Substitutions in a nanobody against a DUF4404 protein

The target is a DUF4404 domain-containing protein from Cellvibrionales: MATKDKFQTREELKADIEQAQKQLHTVHDLTPADRDLVGNLLTDIVAHLTEHEAGQEEPAHEVRNKIVGQLEQQVERLETEHPRLASMLGRVASMLSSLGI

Our starting nanobody, numbered sequentially along its chain, is: QVQLQESGGGLVQAGGSLRLSCAASGSKIRILLAGWYRQAPGKEREQVAGITAYGRTNYADSVKGRFTISRDNDTVYLQMNSLKPEDTAVYYCAALILEIGPTLTPNDYWGQGTQVTVSS

Predicted starting complex, target first:
Amino acid sequence: MATKDKFQTREELKADIEQAQKQLHTVHDLTPADRDLVGNLLTDIVAHLTEHEAGQEEPAHEVRNKIVGQLEQQVERLETEHPRLASMLGRVASMLSSLGI
Amino acid sequence: QVQLQESGGGLVQAGGSLRLSCAASGSKIRILLAGWYRQAPGKEREQVAGITAYGRTNYADSVKGRFTISRDNDTVYLQMNSLKPEDTAVYYCAALILEIGPTLTPNDYWGQGTQVTVSS
């Protein structure tokens, strides 16, 4: 953490979000409901980042913390049957928390 | 393909009101940022109102207190009250839209514009 600047971490977050989205659409045995649930969380993150980058007032930490909590719930739910997707979501949650945005 | 369609423009007397609508066509889309812009003859296009995914709004000083931007899932609105002749312009809807699919790269879209004419 202390060895990376926040710009580099934001670029890694965007890349991990894209990777998770690609994995979400390639997993064969995920139900449509689960695909939509995880997909909606990823779009919420993109919306949150867009809100921040647009130069608007910074969103309350409550919004970020809610997204992180929902991601962590999906990590726990998915880790047995979809461990790669769960791992990617866990990394996204960790990076989102570390950015403080 | 995603398209934006404005409606609600027209001719109105000073002091009157109009409500503009901007409908985004498409399945599984999310409007991230949206705005209304206007361009009068001989002037540069200017943003009059914007709205974010979380519902935060911003307004040009010239329209504050008179115009209200709002949205639902696939439609953006501009309520224009206490209209003045200087509000006469072509009004454009623009939005940053995320198409839900294999990637999460949002794109900018613009409508074709709707004429608003305010007579004195």
């Amino acid at each position: 953490m202390a060895t990376k600047d926040k710009f580099q971490t934001r670029e890694e977050l965007k890349a991990d979000i894209e990777q998770a989205q690609k994995q979400l659409h390639t997993v064969h045995d995920l139900t449509p409901a689960d695909r939509d649930l995880v997909g909606n969380l990823l779009t919420d993150i993109v919306a949150h980042l867009t809100e921040h980058e647009a130069g608007q007032e910074e969103p309350a930490h409550e919004v970020r913390n809610k997204i992180v909590g929902q991601l962590e719930q999906q990590v726990e739910r998915l880790e047995t049957e979809h461990p790669r997707l769960a791992s990617m979501l866990g990394r996204v949650a960790s990076m989102l928390s570390s950015l403080g945005i | 393909q995603v398209q934006l369609q404005e409606s609600g423009g027209g001719l109105v007397q000073a002091g009157g009101s109009l409500r503009l609508s901007c409908a985004a066509s498409g399945s599984k889309i999310r409007i991230l940022l949206a705005g209304w812009y206007r361009q009068a003859p001989g002037k540069e296009r200017e943003q009059v109102a914007g709205i974010t995914a979380y519902g935060r709004t911003n307004y040009a000083d010239s329209v504050k207190g008179r115009f209200t931007i709002s949205r639902d899932n696939d439609t953006v609105y501009l309520q224009m009250n206490s209209l003045k002749p200087e509000d006469t312009a072509v009004y454009y809807c623009a939005a940053l839209i995320l198409e839900i699919g294999p990637t999460l790269t949002p794109n900018d879209y613009w409508g074709q514009g709707t004429q608003v004419t305010v007579s004195s």

Every structure and binding effect described here is a computed prediction, and none has been measured.

1. We begin with L to M at position 32, in the binder's CDR1. With this substitution applied, binding to the target is predicted to be greatly reduced. In the starting design, L32 rests against A47 and T50 on a target helix, whereas the mutant cannot be placed reliably on the target. Methionine is also hydrophobic, but it is longer and more flexible, so this spot may prefer leucine's compact shape. The starting design remains the current lead.

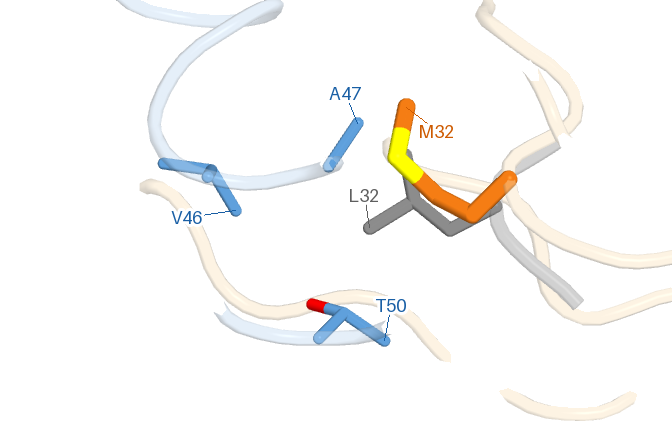
L to M at binder position 32, with the old side chain in gray, the new one in orange, and target residues V46, A47 and T50 in blue. Throughout, dashed lines are the polar contacts of just the one model drawn; only those that persist from model to model count as bonds in the text.

2. If we change D to Y at position 108, in CDR3, the nanobody is expected to bind more strongly. Neither the aspartate nor the tyrosine makes a lasting contact with the target, so the contacts don't explain the gain. Trading a negative charge for an aromatic ring might influence how the loop sits. This mutant becomes the current lead, and we carry Y108 forward.

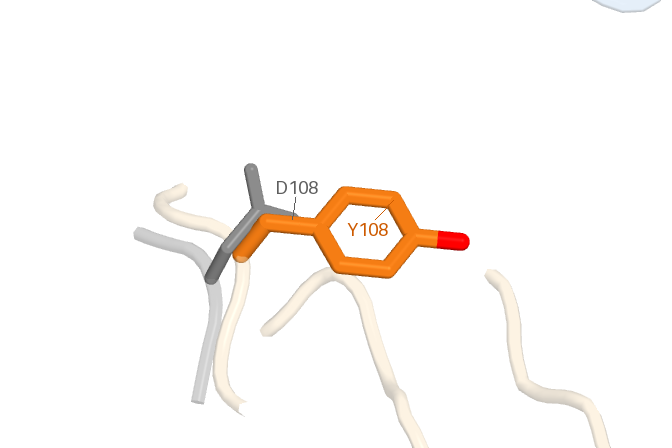
D to Y at binder position 108, with no target residue near enough to draw.

3. Changing A to K at position 53, in CDR2, is predicted to be highly detrimental to binding relative to the current lead. The alanine's backbone hydrogen-bonds to target E51, and with lysine there is no convincing bound arrangement. A positive charge near a glutamate sounds attractive, but this position may simply lack room for a long side chain. We keep alanine.

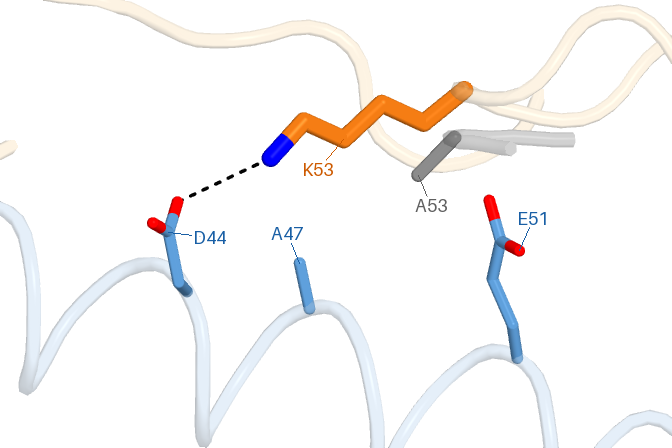
A to K at binder position 53, beside target D44, A47 and E51.

4. As far as predicted binding goes, L to H at position 98 is very damaging. This CDR3 leucine lies against target T43 and V46, whose methyl groups suit a nonpolar partner. The histidine mutant finds no well-defined place on the target, plausibly because a flat, polar ring matches that patch poorly. Leucine stays.

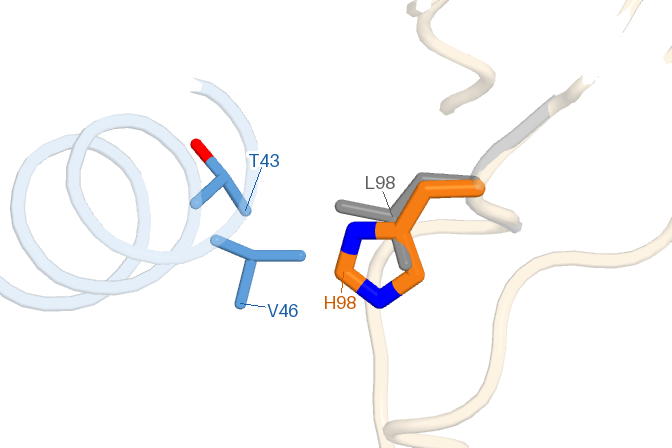
L to H at binder position 98, overlaid on the earlier design's pose, with target T43 and V46.

5. Swapped into the current lead, L to W at position 32 severely impairs modelled binding. Leucine's fit against target A47 and T50 gives way to an uncertain complex. Tryptophan offers much more hydrophobic surface, but it is probably too bulky so close to the helix. Together with the methionine mutant, it suggests that shape matters here as well as hydrophobicity, and we leave the lead unchanged.

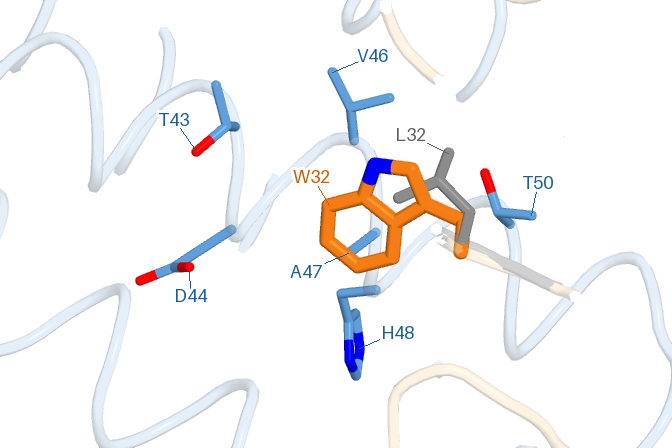
L to W at binder position 32, overlaid on the earlier design's pose, with target residues including V46, A47 and T50.

6. With R to K applied at position 56, in CDR2, binding is expected to fall sharply. The arginine forms a salt bridge with target E51. Lysine keeps the charge, yet the mutant has no dependable binding position. We can infer that charge alone is insufficient, and that arginine's reach and its broad, hydrogen-bonding guanidinium group suit this glutamate. We retain arginine.

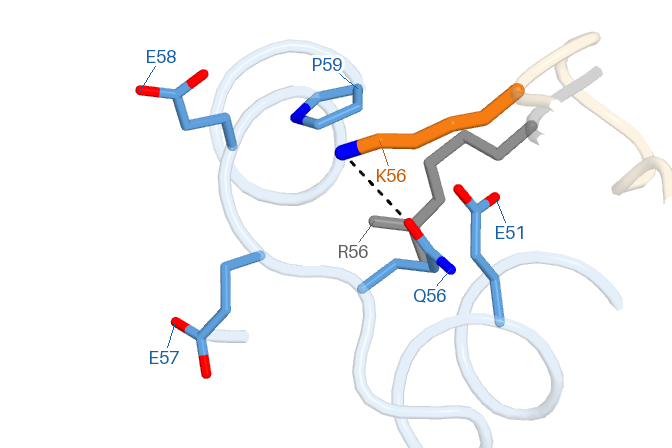
R to K at binder position 56, with target E51 and the stretch from Q56 to P59.

7. If we change G to A at position 101, in CDR3, the nanobody is predicted to bind less strongly. Glycine makes a backbone hydrogen bond to target Q21, while alanine only grazes that residue. The backbone hydrogen bond from binder L104 to target E18 disappears too. Glycine can adopt backbone angles that other residues resist, so even an added methyl group may shift the loop. The lead keeps its glycine.

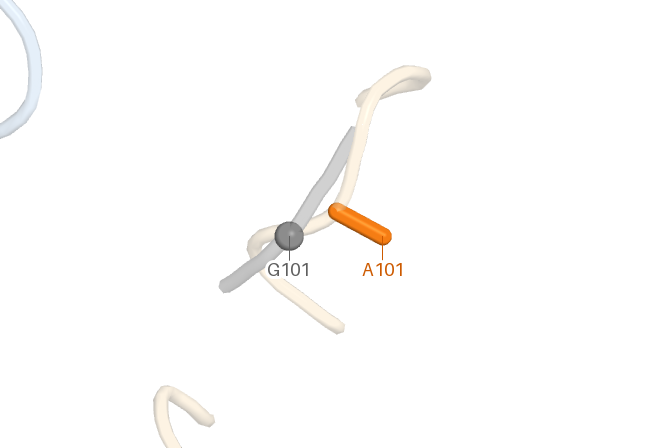
G to A at binder position 101, with no target residue within drawing range.

8. Relative to the current lead, L to V at position 104 is computed to be strongly detrimental to binding. This CDR3 leucine nestles against target Q21, L42 and V46, and its backbone bonds to target E18. With valine, the placement of the binder becomes unreliable. Valine is shorter and branches closer to the backbone, so it may fail to fill the space that leucine fits. We set it aside.

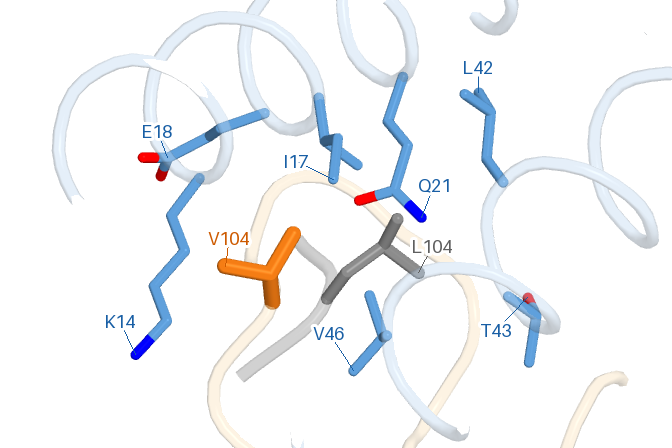
L to V at binder position 104, among target residues including E18, Q21, L42 and V46.

9. For predicted binding to the target, Y to L at position 54 is detrimental. In CDR2, this tyrosine hydrogen-bonds to target H48, leans on target H48, E51 and A60, and bonds to that same E51 through its backbone. The leucine mutant gives no trustworthy complex to compare. It lacks both the ring and the hydroxyl, which probably serve this partly polar surface together. Tyrosine stays.

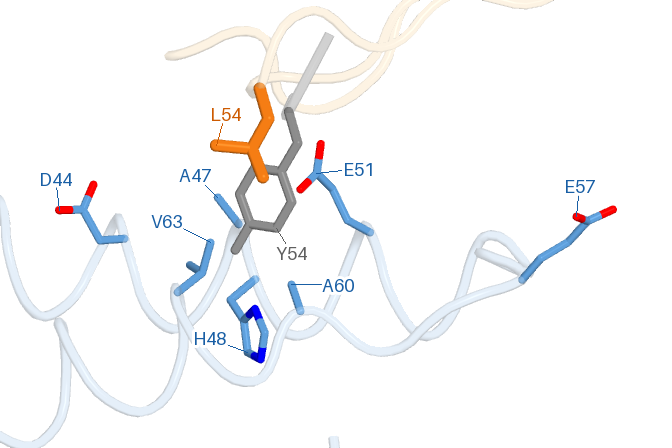
Y to L at binder position 54, with target residues including H48, E51, A60 and V63.

10. Introduced into the current lead, Y to K at position 54 greatly weakens predicted binding. Tyrosine's contacts around target H48, E51 and A60 again give way to an unsettled arrangement. Lysine could in principle pair with a nearby acidic residue, but a flexible, charged chain appears to be a poor replacement for the aromatic ring. We do not carry it forward.

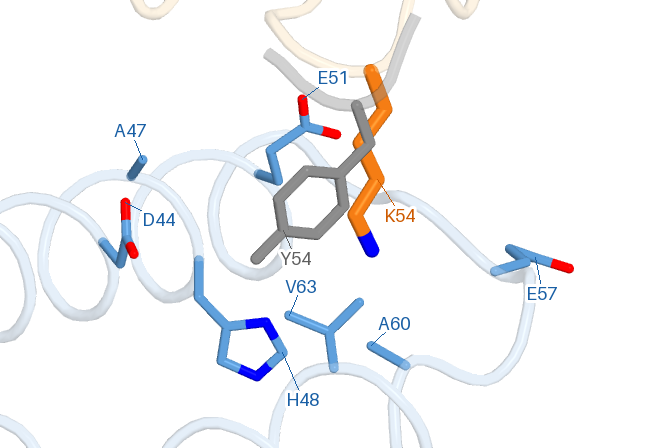
Y to K at binder position 54, with target residues including D44, H48, E51 and E57.

11. With R to A applied at position 30, in CDR1, modelled binding is much reduced. The arginine hydrogen-bonds to target T43 and lies against target D44, with which it forms a salt bridge. Alanine has neither the reach nor the charge for this, and the mutant cannot be positioned with confidence. That points to R30 as a polar anchor of the binder, and we keep it.

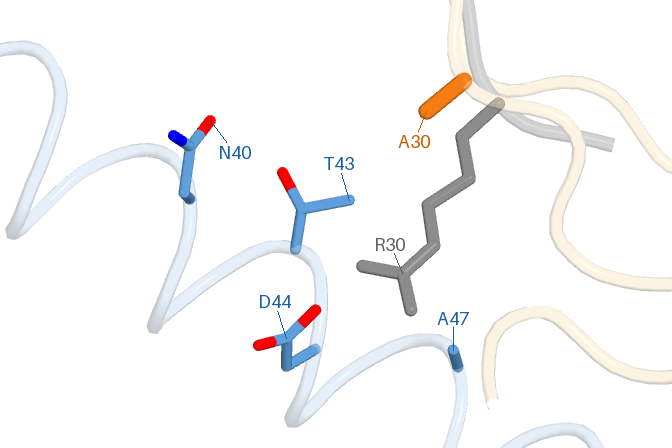
R to A at binder position 30, facing target N40, T43, D44 and A47.

12. If we change P to V at position 102, in CDR3, the nanobody is expected to bind less tightly. Proline only brushes target E18, Q21 and K22, and valine makes similarly faint contact with target Q21 and H25. The clearer change is nearby, where binder G101 and L104 lose their backbone hydrogen bonds to target Q21 and E18, respectively. Valine's branching may favor a less suitable loop shape. The lead is unchanged.

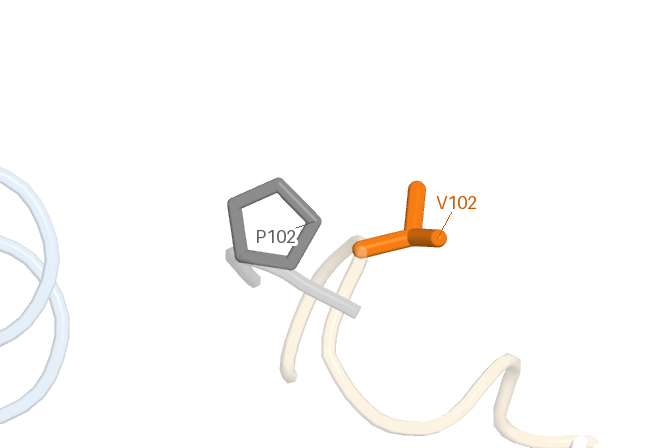
P to V at binder position 102, with the old binder overlaid on the new pose and no target residue close enough to draw.

13. At the same site, P to E at position 102 is predicted to benefit binding relative to the current lead. In place of proline's glancing contacts, glutamate settles against target H25, although binder L104 loses its contact with target V46. A longer, acidic side chain may be a good partner for the histidine ring, but what we see is packing, and we cannot claim a salt bridge. This mutant becomes the current lead, carrying E102 and Y108.

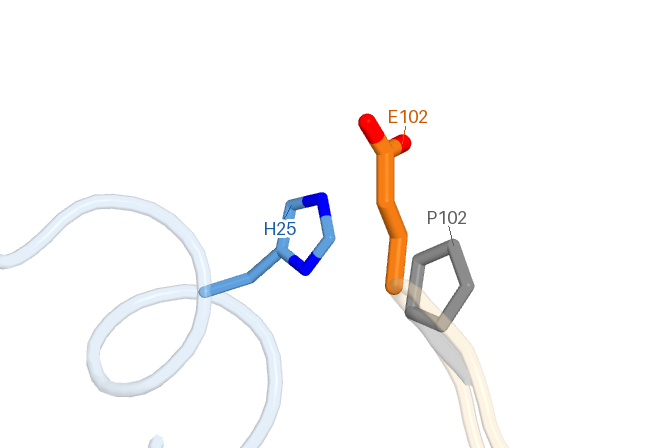
P to E at binder position 102, next to target H25.

14. As far as computed binding goes, T to F at position 103 is roughly neutral. This CDR3 threonine skims target E18, Q21 and K22, and phenylalanine likewise only skims E18 and Q21. Elsewhere, binder Y54 loses contact with target A60. The large ring apparently finds nowhere to bury itself among these polar residues. With no clear gain, we stay with threonine.

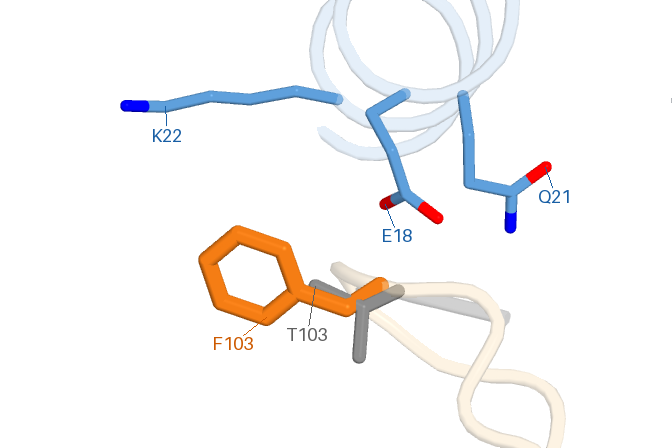
T to F at binder position 103, near target E18, Q21 and K22.

15. Swapped into the current lead, L to F at position 104 badly impairs predicted binding. In this lead the leucine sits against target Q21 and L42, while the phenylalanine mutant has no clear docking position. Both a smaller and a larger hydrophobic residue have now fared poorly, which suggests a space closely matched to leucine. We keep L104 in the binder.

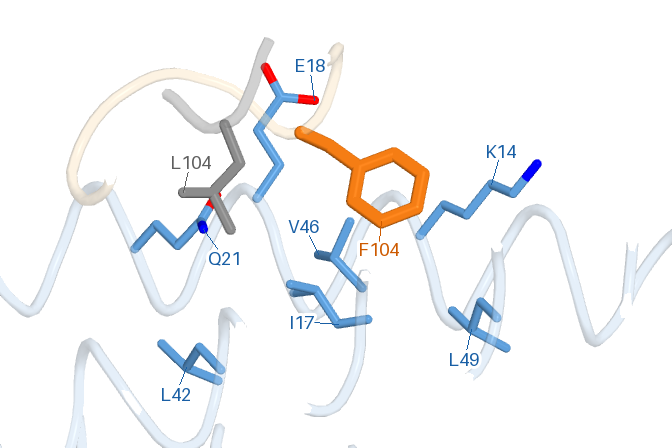
L to F at binder position 104, among target residues including I17, Q21, L42 and V46.

16. With P to E applied at position 106, in CDR3, binding is predicted to be enhanced. The proline has no consistent target contact, and the glutamate only just reaches target V46 and T50. Meanwhile, binder T52 stops packing against target E51, and binder L104 against target L42. These contacts don't account for the improvement, though removing proline's backbone constraint might contribute. The current lead now carries E102, E106 and Y108.

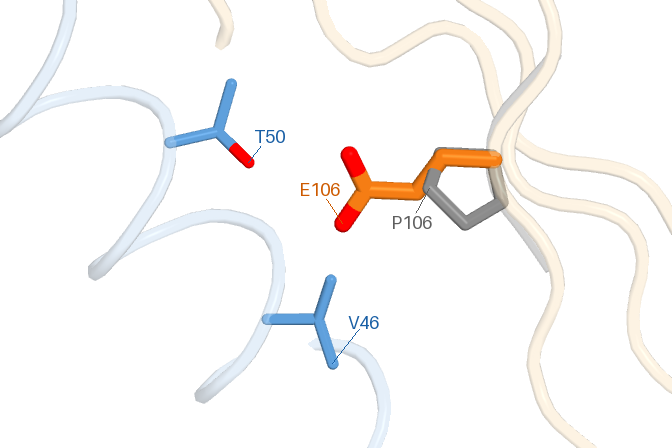
P to E at binder position 106, with target V46 and T50.

17. If we try L to M at position 32 again, now in this lead, the nanobody is expected to bind less strongly. Here leucine contacts target A47, and methionine reaches both V46 and A47. Binder L104 also regains target L42, and binder E106 gains a hydrogen bond to target T50. The added contacts don't explain the decline, and they remind us that touching more of the target need not improve a design. Methionine's flexibility may again be a cost. Leucine stays.

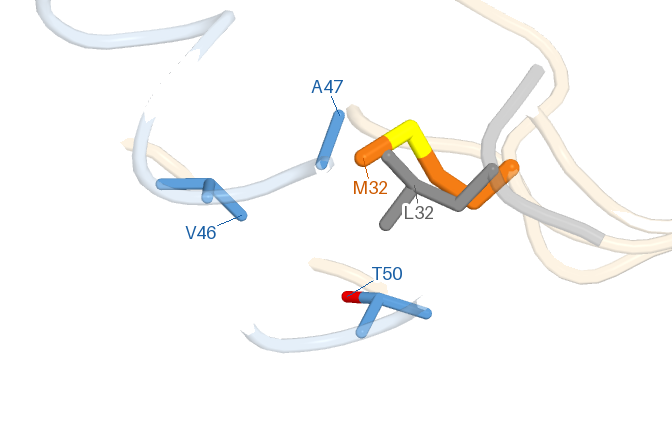
L to M at binder position 32, alongside target V46, A47 and T50.

18. Changing R to Y at position 56 is modelled as highly detrimental to binding relative to the current lead. The arginine makes a salt bridge with target E51 and hydrogen-bonds to its backbone. Tyrosine instead rests against target E51 and P59, with neither polar interaction. As with lysine, the result suggests that this site depends on arginine's combination of charge and geometry, so we retain it.

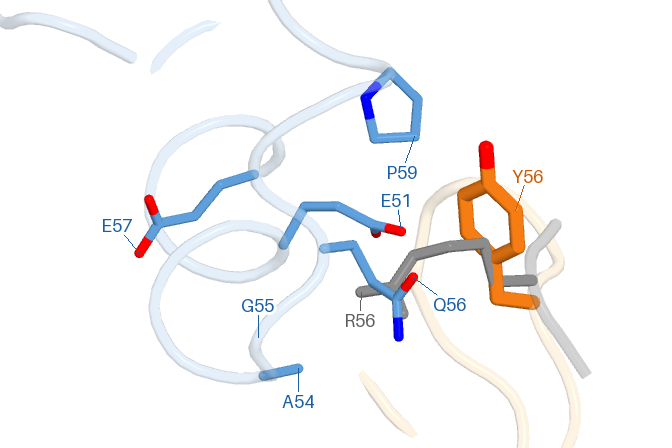
R to Y at binder position 56, with target residues including E51 and P59.

19. As for predicted binding to the target, L to W at position 98 is severely detrimental. Leucine covers target T43 and V46, whereas the tryptophan mutant yields no reliable complex. Histidine and tryptophan differ in size and polarity, but both are rigid rings, and this patch seems to favor a compact aliphatic side chain. The lead stands.

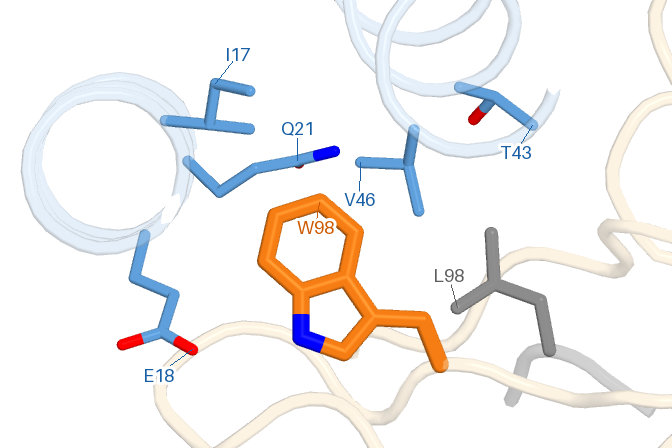
L to W at binder position 98, with target I17, E18, Q21, T43 and V46.

The best design overall is mutant 16, which combines P to E at position 102, P to E at position 106 and D to Y at position 108. It is predicted to bind far better than the starting nanobody, with moderate confidence in the modelled interface.

Its sequence is: QVQLQESGGGLVQAGGSLRLSCAASGSKIRILLAGWYRQAPGKEREQVAGITAYGRTNYADSVKGRFTISRDNDTVYLQMNSLKPEDTAVYYCAALILEIGETLTENYYWGQGTQVTVSS

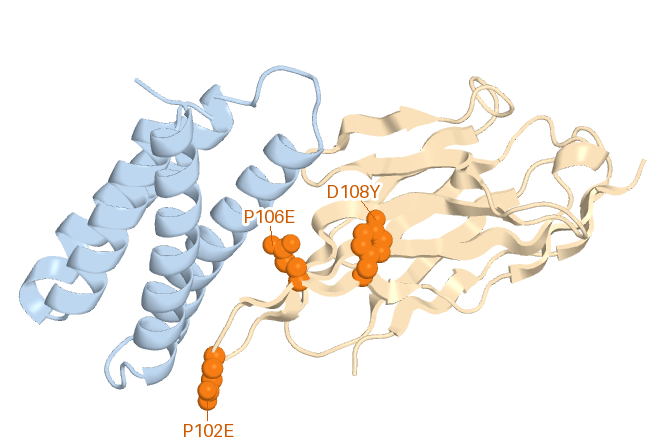
The whole final complex, with the target in pale blue, the binder in pale orange, and the side chains that differ from the start as orange spheres.

So what does this target want from a binder? The predictions favor a nonpolar center flanked by polar anchors, along the helical stretch from target T43 to E51. At one end, binder R30 engages target T43 and D44. At the other, binder R56 pairs with target E51, supported by hydrogen bonds from binder T52 and the backbones of A53 and Y54. That tyrosine also offers its ring and hydroxyl to target H48. Between the anchors, binder leucines 32, 33 and 98, with I100, cover target T43, V46, A47 and T50. Binder positions 33, 52 and 100 are never varied, so their roles rest on modelled contacts alone.

Toward target E18, Q21 and H25, the predictions favor a CDR3 with glycine at 101, glutamate at 102 and leucine at 104, with its backbone hydrogen bonds preserved. They also favor glutamate at 106 and tyrosine at 108, for reasons the contacts leave open. They disfavor replacing either anchoring arginine or Y54, reshaping the leucines at 32, 98 and 104, and placing lysine at 53, alanine at 101 or valine at 102. The predicted gains all come from CDR3 positions that begin with little or no target contact, while the residues that carry the interface stay as they are.